Biochemist: What is the target, and how does the starting design sit on it?

Structural biologist: It is a transposase IS200-like domain-containing protein from Bacteroidota, possibly just one domain of it. Every structure and binding outcome here is computed, not measured.

Biochemist: So we begin with these sequences.

Target: MSEKYKTHSDGLYFVTFSVIGWLDVFTRRVYQEILIDSINYCKQNKQLKIFCYCIMPSHVHFISYSENGSLSNVLRDLKAHTAKQLIKAIEENPQESKKELFLKLFKHFGSISPQKQQMQFWKHDNHPFFLYSNEMIAQKIDYIHNNPVEAGFVNFAHEWRLSSTNEDSPIKLDEL

Starting 64-residue minibinder: MTEEQEEKILFIIVFAEVLASFLKQLERAKKRAGGKPVPPEVAEDLSEKISDTISEIQKLIKAL

Predicted structure:
């Protein structure tokens, strides 16, 4: 699957990163902060633009901009970097009670992956989805923000700290 | 039982818990809909997650 097919059109894209096996890794702050810091690094240094986002326990949704296919390379680098850092953090966290389980599952999925990896953290089959109308953009913003409500974690979208609807969101949104 | 079989059983238990979580989400979505259809994007998302999780469980059972 070629990355150039994912972001050829200039404009906004809906992006999903999902942990293999839908494992709830991002319930712990230390793992959340690795993801947040990496996204903020890419915003500052790799021209990543975030217009909407939500970090769920097992997956991340966001809306980003692509110009001349630029987003595909940034997303690939972000996934590769965060996978490496998150696996390392899990290996090194003495308080992670699910360490052995997580590492076994990452190794299992890595071994059966078409790419043949030692360990796999992110699912490979999520592709950026081009948002070519204002209606699609509005639908995806609503979907992203309501994800924690649909999952039953909060009653209102703005209550979820790791969301662009939260006043104290750790990721600052960009302007077009 | 071998260590390999024990590991596969552990994975099956994990995915059964994941499946239960998605089924509870579907139940909540149906309650919110109040007799109306679940919104299509929610239904499609949960159907894919449920199907993928069942597929993983089936692969592991066959490998026992």
């Amino acid at each position: 699957m070629s990355e150039k097919y994912k972001t050829h059109s200039d404009g906004l894209y809906f992006v999903t990163f999902s942990v293999i096996g839908w494992l709830d890794v991002f319930t712990r702050r230390v793992y959340q902060e690795i993801l947040i810091d990496s996204i903020n690094y890419c915003k500052q240094n790799k021209q990543l633009k975030i217009f909407c986002y939500c970090i769920m326990p097992s997956h991340v949704h966001f809306i980003s901009y692509s110009e001349n296919g630029s987003l595909s390379n940034v997303l690939r680098d972000l996934k590769a970097h965060t996978a490496k850092q998150l696996i390392k953090a899990i290996e090194e966290n003495p308080q992670e009670s699910k360490k052995e389980l997580f590492l076994k599952l990452f190794k299992h999925f890595g071994s059966i992956s078409p790419q043949k990896q030692q360990m796999q953290f992110w699912k490979h089959d999520n592709h950026p989805f081009f948002l070519y109308s204002n209606e699609m953009i509005a639908q995806k913003i609503d979907y992203i923000h309501n994800n924690p409500v649909e999952a039953g974690f909060v009653n209102f979208a703005h209550e979820w700290r790791l969301s662009s609807t939260n006043e104290d969101s750790p990721i600052k949104l960009d302007e077009l | 039982m071998t260590e390999e079989q024990e590991e596969k059983i552990l994975f099956i238990i994990v995915f059964a818990e994941v499946l239960a979580s998605f089924l509870k989400q579907l139940e909540r979505a149906k309650k919110r809909a109040g007799g109306k259809p679940v919104p299509p994007e929610v239904a499609e998302d949960l159907s894919e997650k449920i199907s993928d999780t069942i597929s993983e469980i089936q692969k592991l059972i066959k490998a026992l």

Structural biologist: The binder lays two helices against the target. On the first, L10, F11, V14 and F15 cover a largely hydrophobic patch around target L101, L105, H108 and F109. Binder V18 and F22 meet target W22, and binder R32 pairs with target E150. The second helix reaches target Y143, W22 and F109.

Biochemist: Would L10→I + E41→D hurt how this binder sticks to the target?

Structural biologist: No, it is predicted to help, and this variant becomes the incumbent, our best design so far. On the first helix, I10 only grazes target L101, which leucine rested against. On the second, E41 had no lasting contact, whereas the shorter D41 forms a salt bridge with target K140 and lies against Y143. That pairing may explain the gain, though neither substitution appears alone.

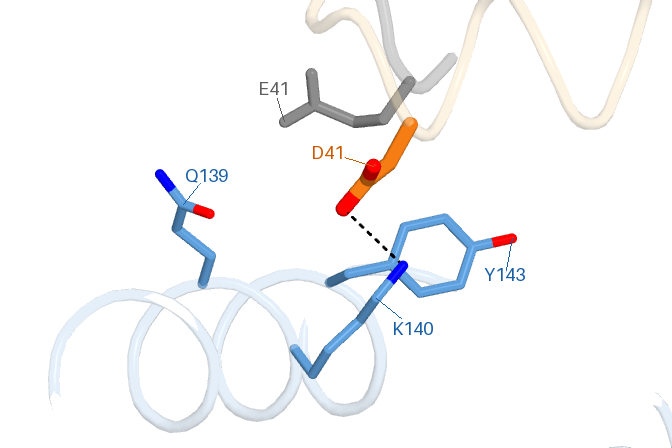
E41→D beside target Q139, K140 and Y143, with the old side chain gray, the new one orange and target residues blue. Only one of the repeated predictions is pictured each time, with dashes for its possible hydrogen bonds; the text follows the consensus of the predictions, so the two can differ.

Biochemist: Does D52→N + E56→A gain or lose affinity compared with the incumbent?

Structural biologist: It loses a great deal of predicted affinity. On the second helix, D52 lay against target W22 and E56 against F109, and neither replacement keeps its contact. Binder F15 also parts from target L105. Removing the charge at 52, the reach at 56, or both may loosen this face.

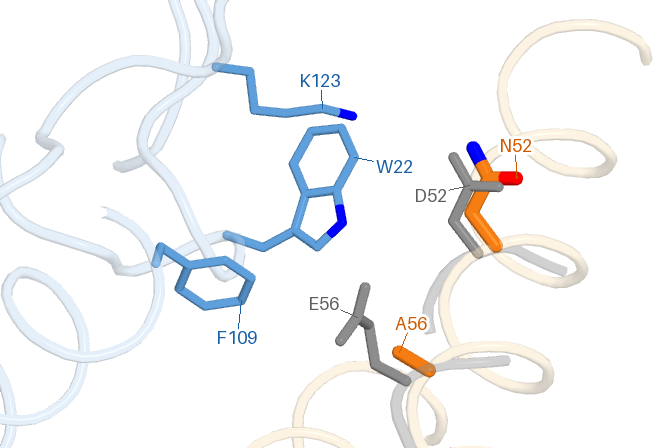
D52→N + E56→A with target W22, F109 and K123.

Biochemist: Would E7→M + F11→W strengthen the grip?

Structural biologist: No, the modelled grip is far weaker. Binder E7 lay along target K104, and F11 nestled among K104, L105 and H108. Now the binder cannot be placed reliably, so there are no new contacts to read. Tryptophan may be too bulky, but methionine could share the blame.

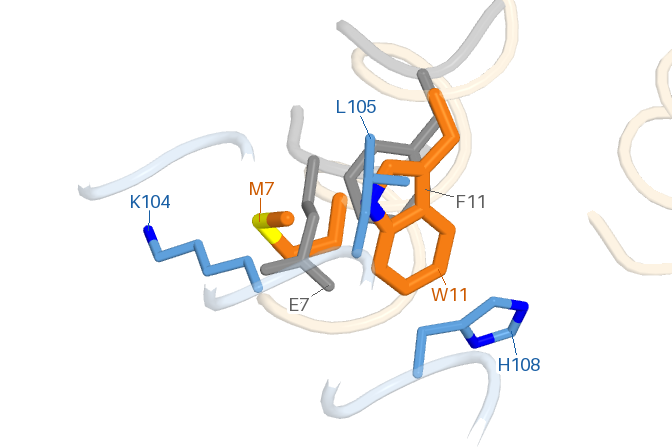
E7→M + F11→W near target K104, L105 and H108.

Biochemist: What verdict would you give F11→I?

Structural biologist: Strongly unfavourable; predicted binding drops steeply. Isoleucine still meets target L105 and H108 but misses K104, and binder F15 loses target L105. A short, branched side chain apparently cannot replace the broad, flat ring.

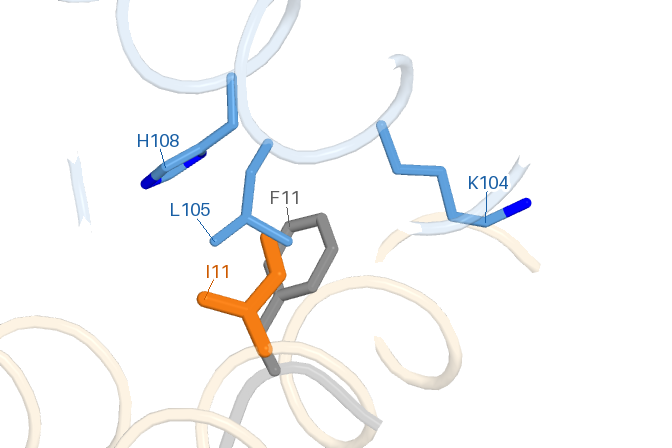
F11→I with target K104, L105 and H108.

Biochemist: Would E7→S + V42→I hurt binding?

Structural biologist: Yes, it's predicted to hurt. The small S7 hardly reaches target K104. On the second helix, V42 touched target Y143 and E150, but I42 keeps only E150 despite its extra carbon. Either loss could matter.

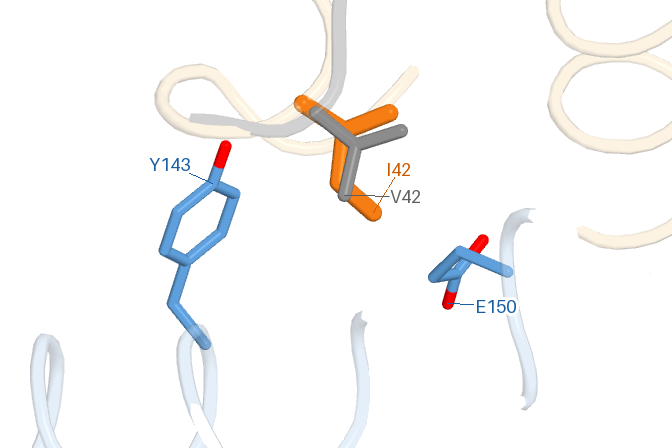
V42→I beside target Y143 and E150.

Biochemist: Does E7→Q alone gain or lose affinity?

Structural biologist: Neither; predicted affinity is about the same, so the incumbent stays. Glutamine keeps glutamate's length without its charge and only brushes target K104. That contact seems to contribute little in this design.

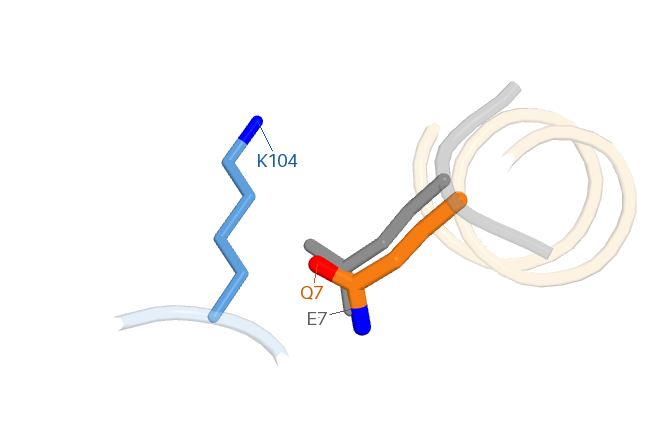
E7→Q next to target K104.

Biochemist: Would F15→L + V38→I strengthen the grip?

Structural biologist: No, it is expected to weaken it. Binder F15 spanned target G21, L105 and F109, while leucine reaches only G21. Position 38, in the binder's loop, makes no sustained contact either way. Binder K49 gains a hydrogen bond to target H59, but D41 loses its bridge to target K140. The missing ring is the likelier cause, though it isn't isolated.

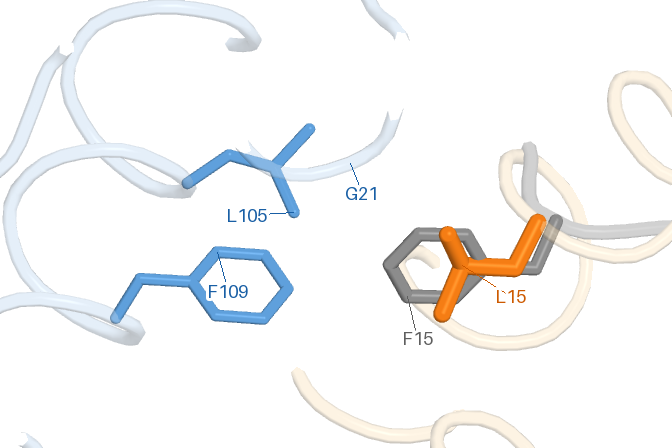
F15→L with target G21, L105 and F109.

Biochemist: What is your verdict on S21→K + K49→Q?

Structural biologist: Favourable; predicted binding goes up, and this is the new incumbent. On the first helix, S21 had no regular partner, whereas the long, positive K21 forms a salt bridge with target D24. On the second, Q49 rests against target W22 as lysine did. The added charge pair is a plausible source of the gain.

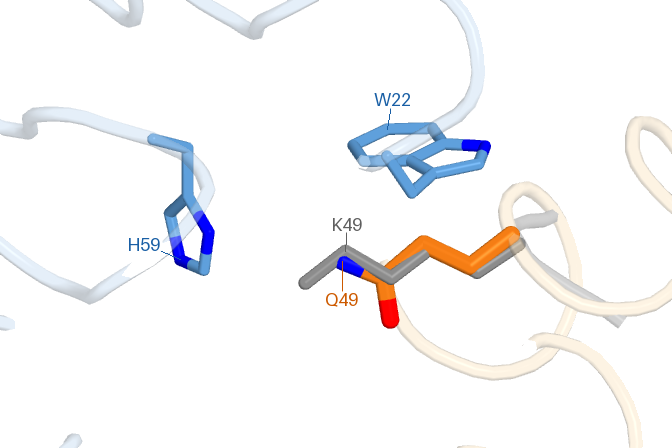
K49→Q near target W22 and H59.

Biochemist: Would R32→K + Q49→K hurt?

Structural biologist: No, likely no real effect on predicted binding, and neither is kept. Binder K32 preserves arginine's salt bridge with target E150, and K49 still meets W22. Restoring that lysine at no evident cost hints that K21 drove the previous gain, although the substitution at 32 clouds the comparison.

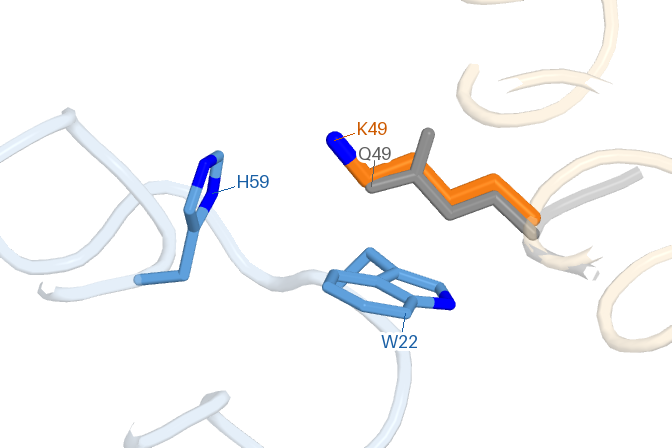
Q49→K near target W22 and H59.

Biochemist: Does K59→N gain or lose affinity?

Structural biologist: Neither; computed affinity is conserved, and the incumbent stands. Binder position 59, late in the second helix, doesn't engage the target as lysine or asparagine, which fits the indifference.

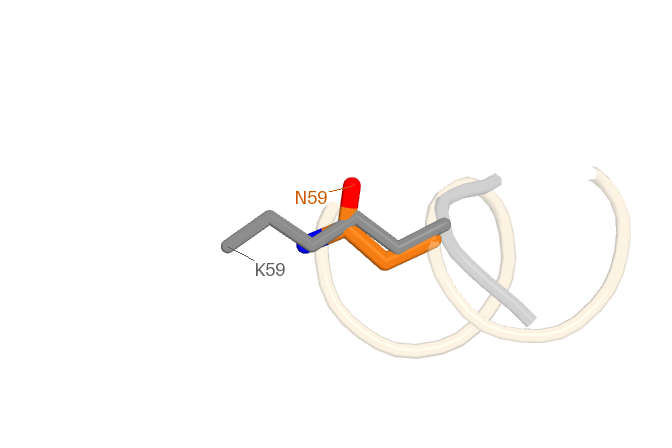
K59→N, with no target residue close enough to be drawn.

Biochemist: Would F11→Y strengthen the grip?

Structural biologist: No, the predicted grip weakens. Tyrosine keeps the ring's contacts with target K104, L105 and H108, also touches L101, and hydrogen-bonds to the K104 backbone. Those contacts don't explain the loss. Perhaps partly burying a hydroxyl costs more than its hydrogen bond repays.

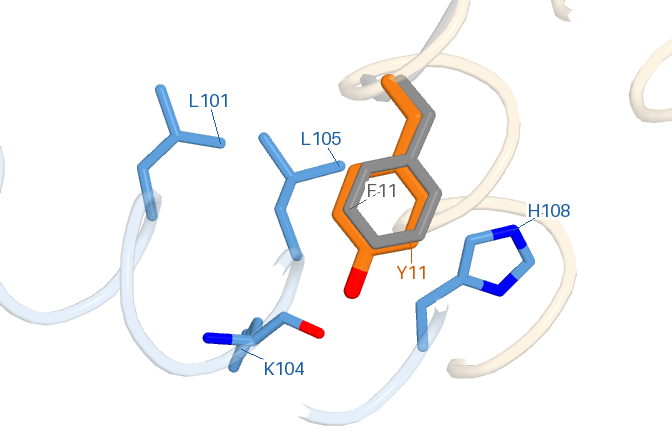
F11→Y among target L101, K104, L105 and H108.

Biochemist: How would you judge D45→G?

Structural biologist: Favourable; modelled binding rises, making this the incumbent. On the second helix, D45 hydrogen-bonded to target Y143, which glycine scarcely touches. Glycine also tends to destabilise helices, so the gain has no obvious explanation. Possibly the aspartate was crowded or costly to strip of water.

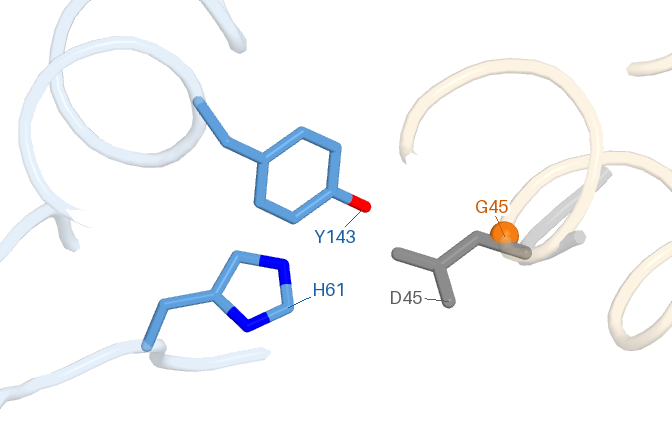
D45→G near target H61 and Y143.

Biochemist: Would F11→L + Q49→V hurt?

Structural biologist: Yes, it's predicted to hurt badly. In the incumbent, F11 contacts target L101, K104, L105 and H108, and Q49 lies against W22. The variant has no dependable binding arrangement. Losing the ring fits what happened with isoleucine, but valine, shorter than glutamine and less suited to a helix, may contribute.

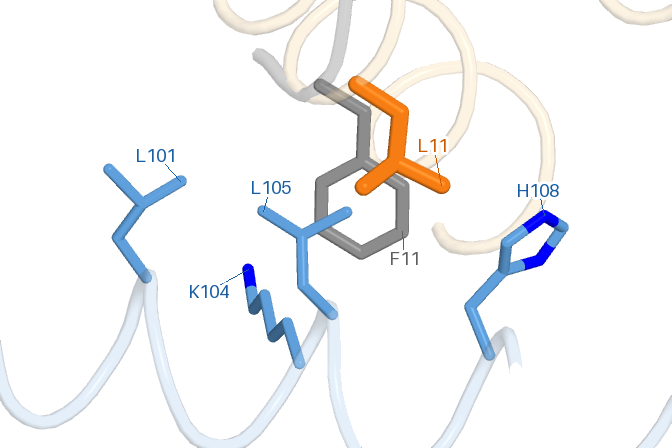
F11→L with target L101, K104, L105 and H108.

Biochemist: Does E56→I gain or lose affinity?

Structural biologist: It gains predicted affinity and takes over as incumbent. Both residues lie against target F109, but a hydrocarbon side chain probably suits that aromatic ring better than a carboxylate does. Elsewhere, binder E7 and E48 gain salt bridges to target K104 and K123 respectively, and binder R28 hydrogen-bonds to the target E150 backbone, suggesting better overall seating.

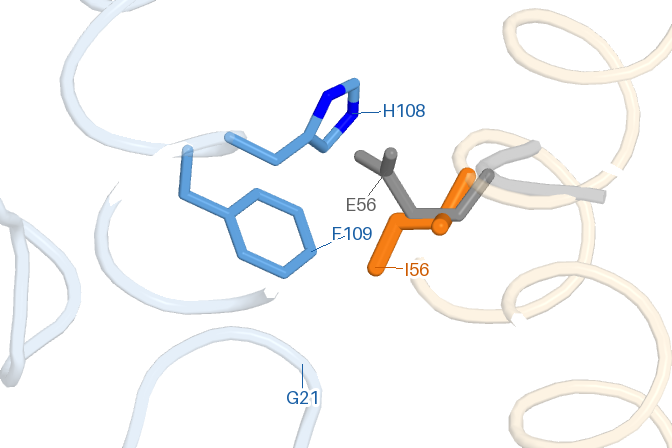
E56→I with target G21, H108 and F109.

Biochemist: Would E48→A + I56→V strengthen the grip?

Structural biologist: No, it should weaken it, by prediction. On the second helix, E48 lay against target W22 and paired with K123; alanine does neither. The smaller V56 still touches target F109, while binder R28 loses its bond to the E150 backbone. The lost glutamate contacts may matter most, but valine's part can't be separated.

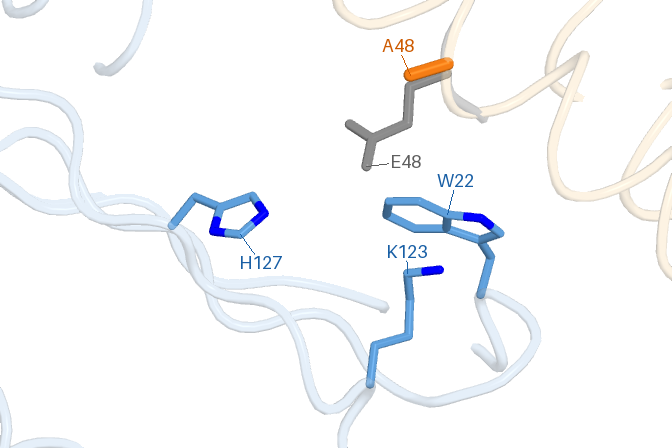
E48→A near target W22, K123 and H127.

Biochemist: And your verdict on D52→P?

Structural biologist: Strongly unfavourable; predicted binding falls sharply. Binder D52 hydrogen-bonded to target W22 and formed a salt bridge with K123. Proline makes only glancing contact with W22, and binder E48 loses K123 too. Proline removes the charge and probably distorts the helix as well.

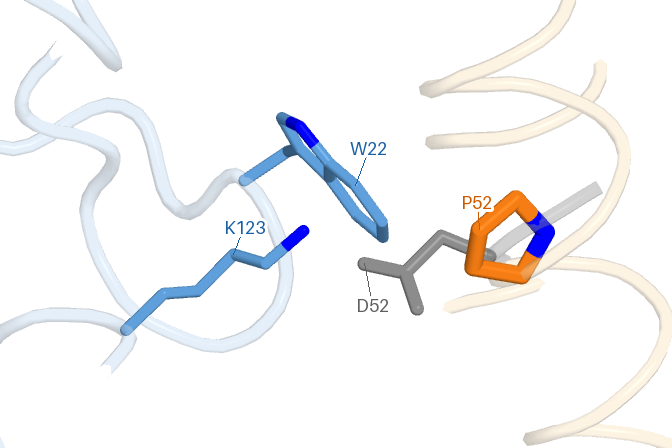
D52→P beside target W22 and K123.

Biochemist: Which design comes out best overall?

Structural biologist: The one carrying L10→I + S21→K + E41→D + D45→G + K49→Q + E56→I. Its predicted binding is far better than the starting design's, and its interface is modelled with confidence.

Final design: MTEEQEEKIIFIIVFAEVLAKFLKQLERAKKRAGGKPVPPDVAEGLSEQISDTISIIQKLIKAL

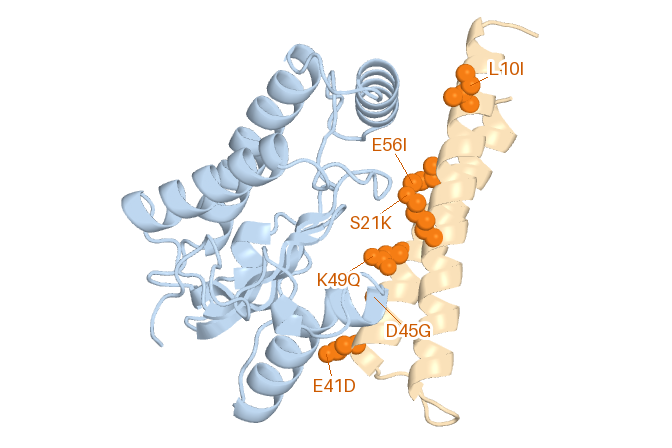
The whole final complex, with the target pale blue, the binder pale orange and side chains that differ from the start as orange spheres.

Biochemist: So what does this target want from a binder?

Structural biologist: The predictions favour a hydrophobic core with phenylalanine at binder position 11, probably also at 15, and isoleucine at 56, together covering target L101, L105, H108 and F109. Target W22 is surrounded by binder F22, E48, Q49 and D52.

Around that core they favour complementary charges: binder K21 for target D24, arginine or lysine at 32 for E150, D41 for K140, and E48 and D52 for K123. Most of that evidence comes from paired substitutions, so the individual contributions are uncertain. Glycine does better than aspartate at 45, while glutamine at 7 and asparagine at 59 seem tolerated.

They argue against replacing F11, even with tyrosine, against proline at 52, and, less firmly, against shrinking 15 or 48 or removing the acid at 52. An extra hydrogen bond does not guarantee better predicted binding: tyrosine at 11 adds one and fares worse, while glycine at 45 gives one up and fares better.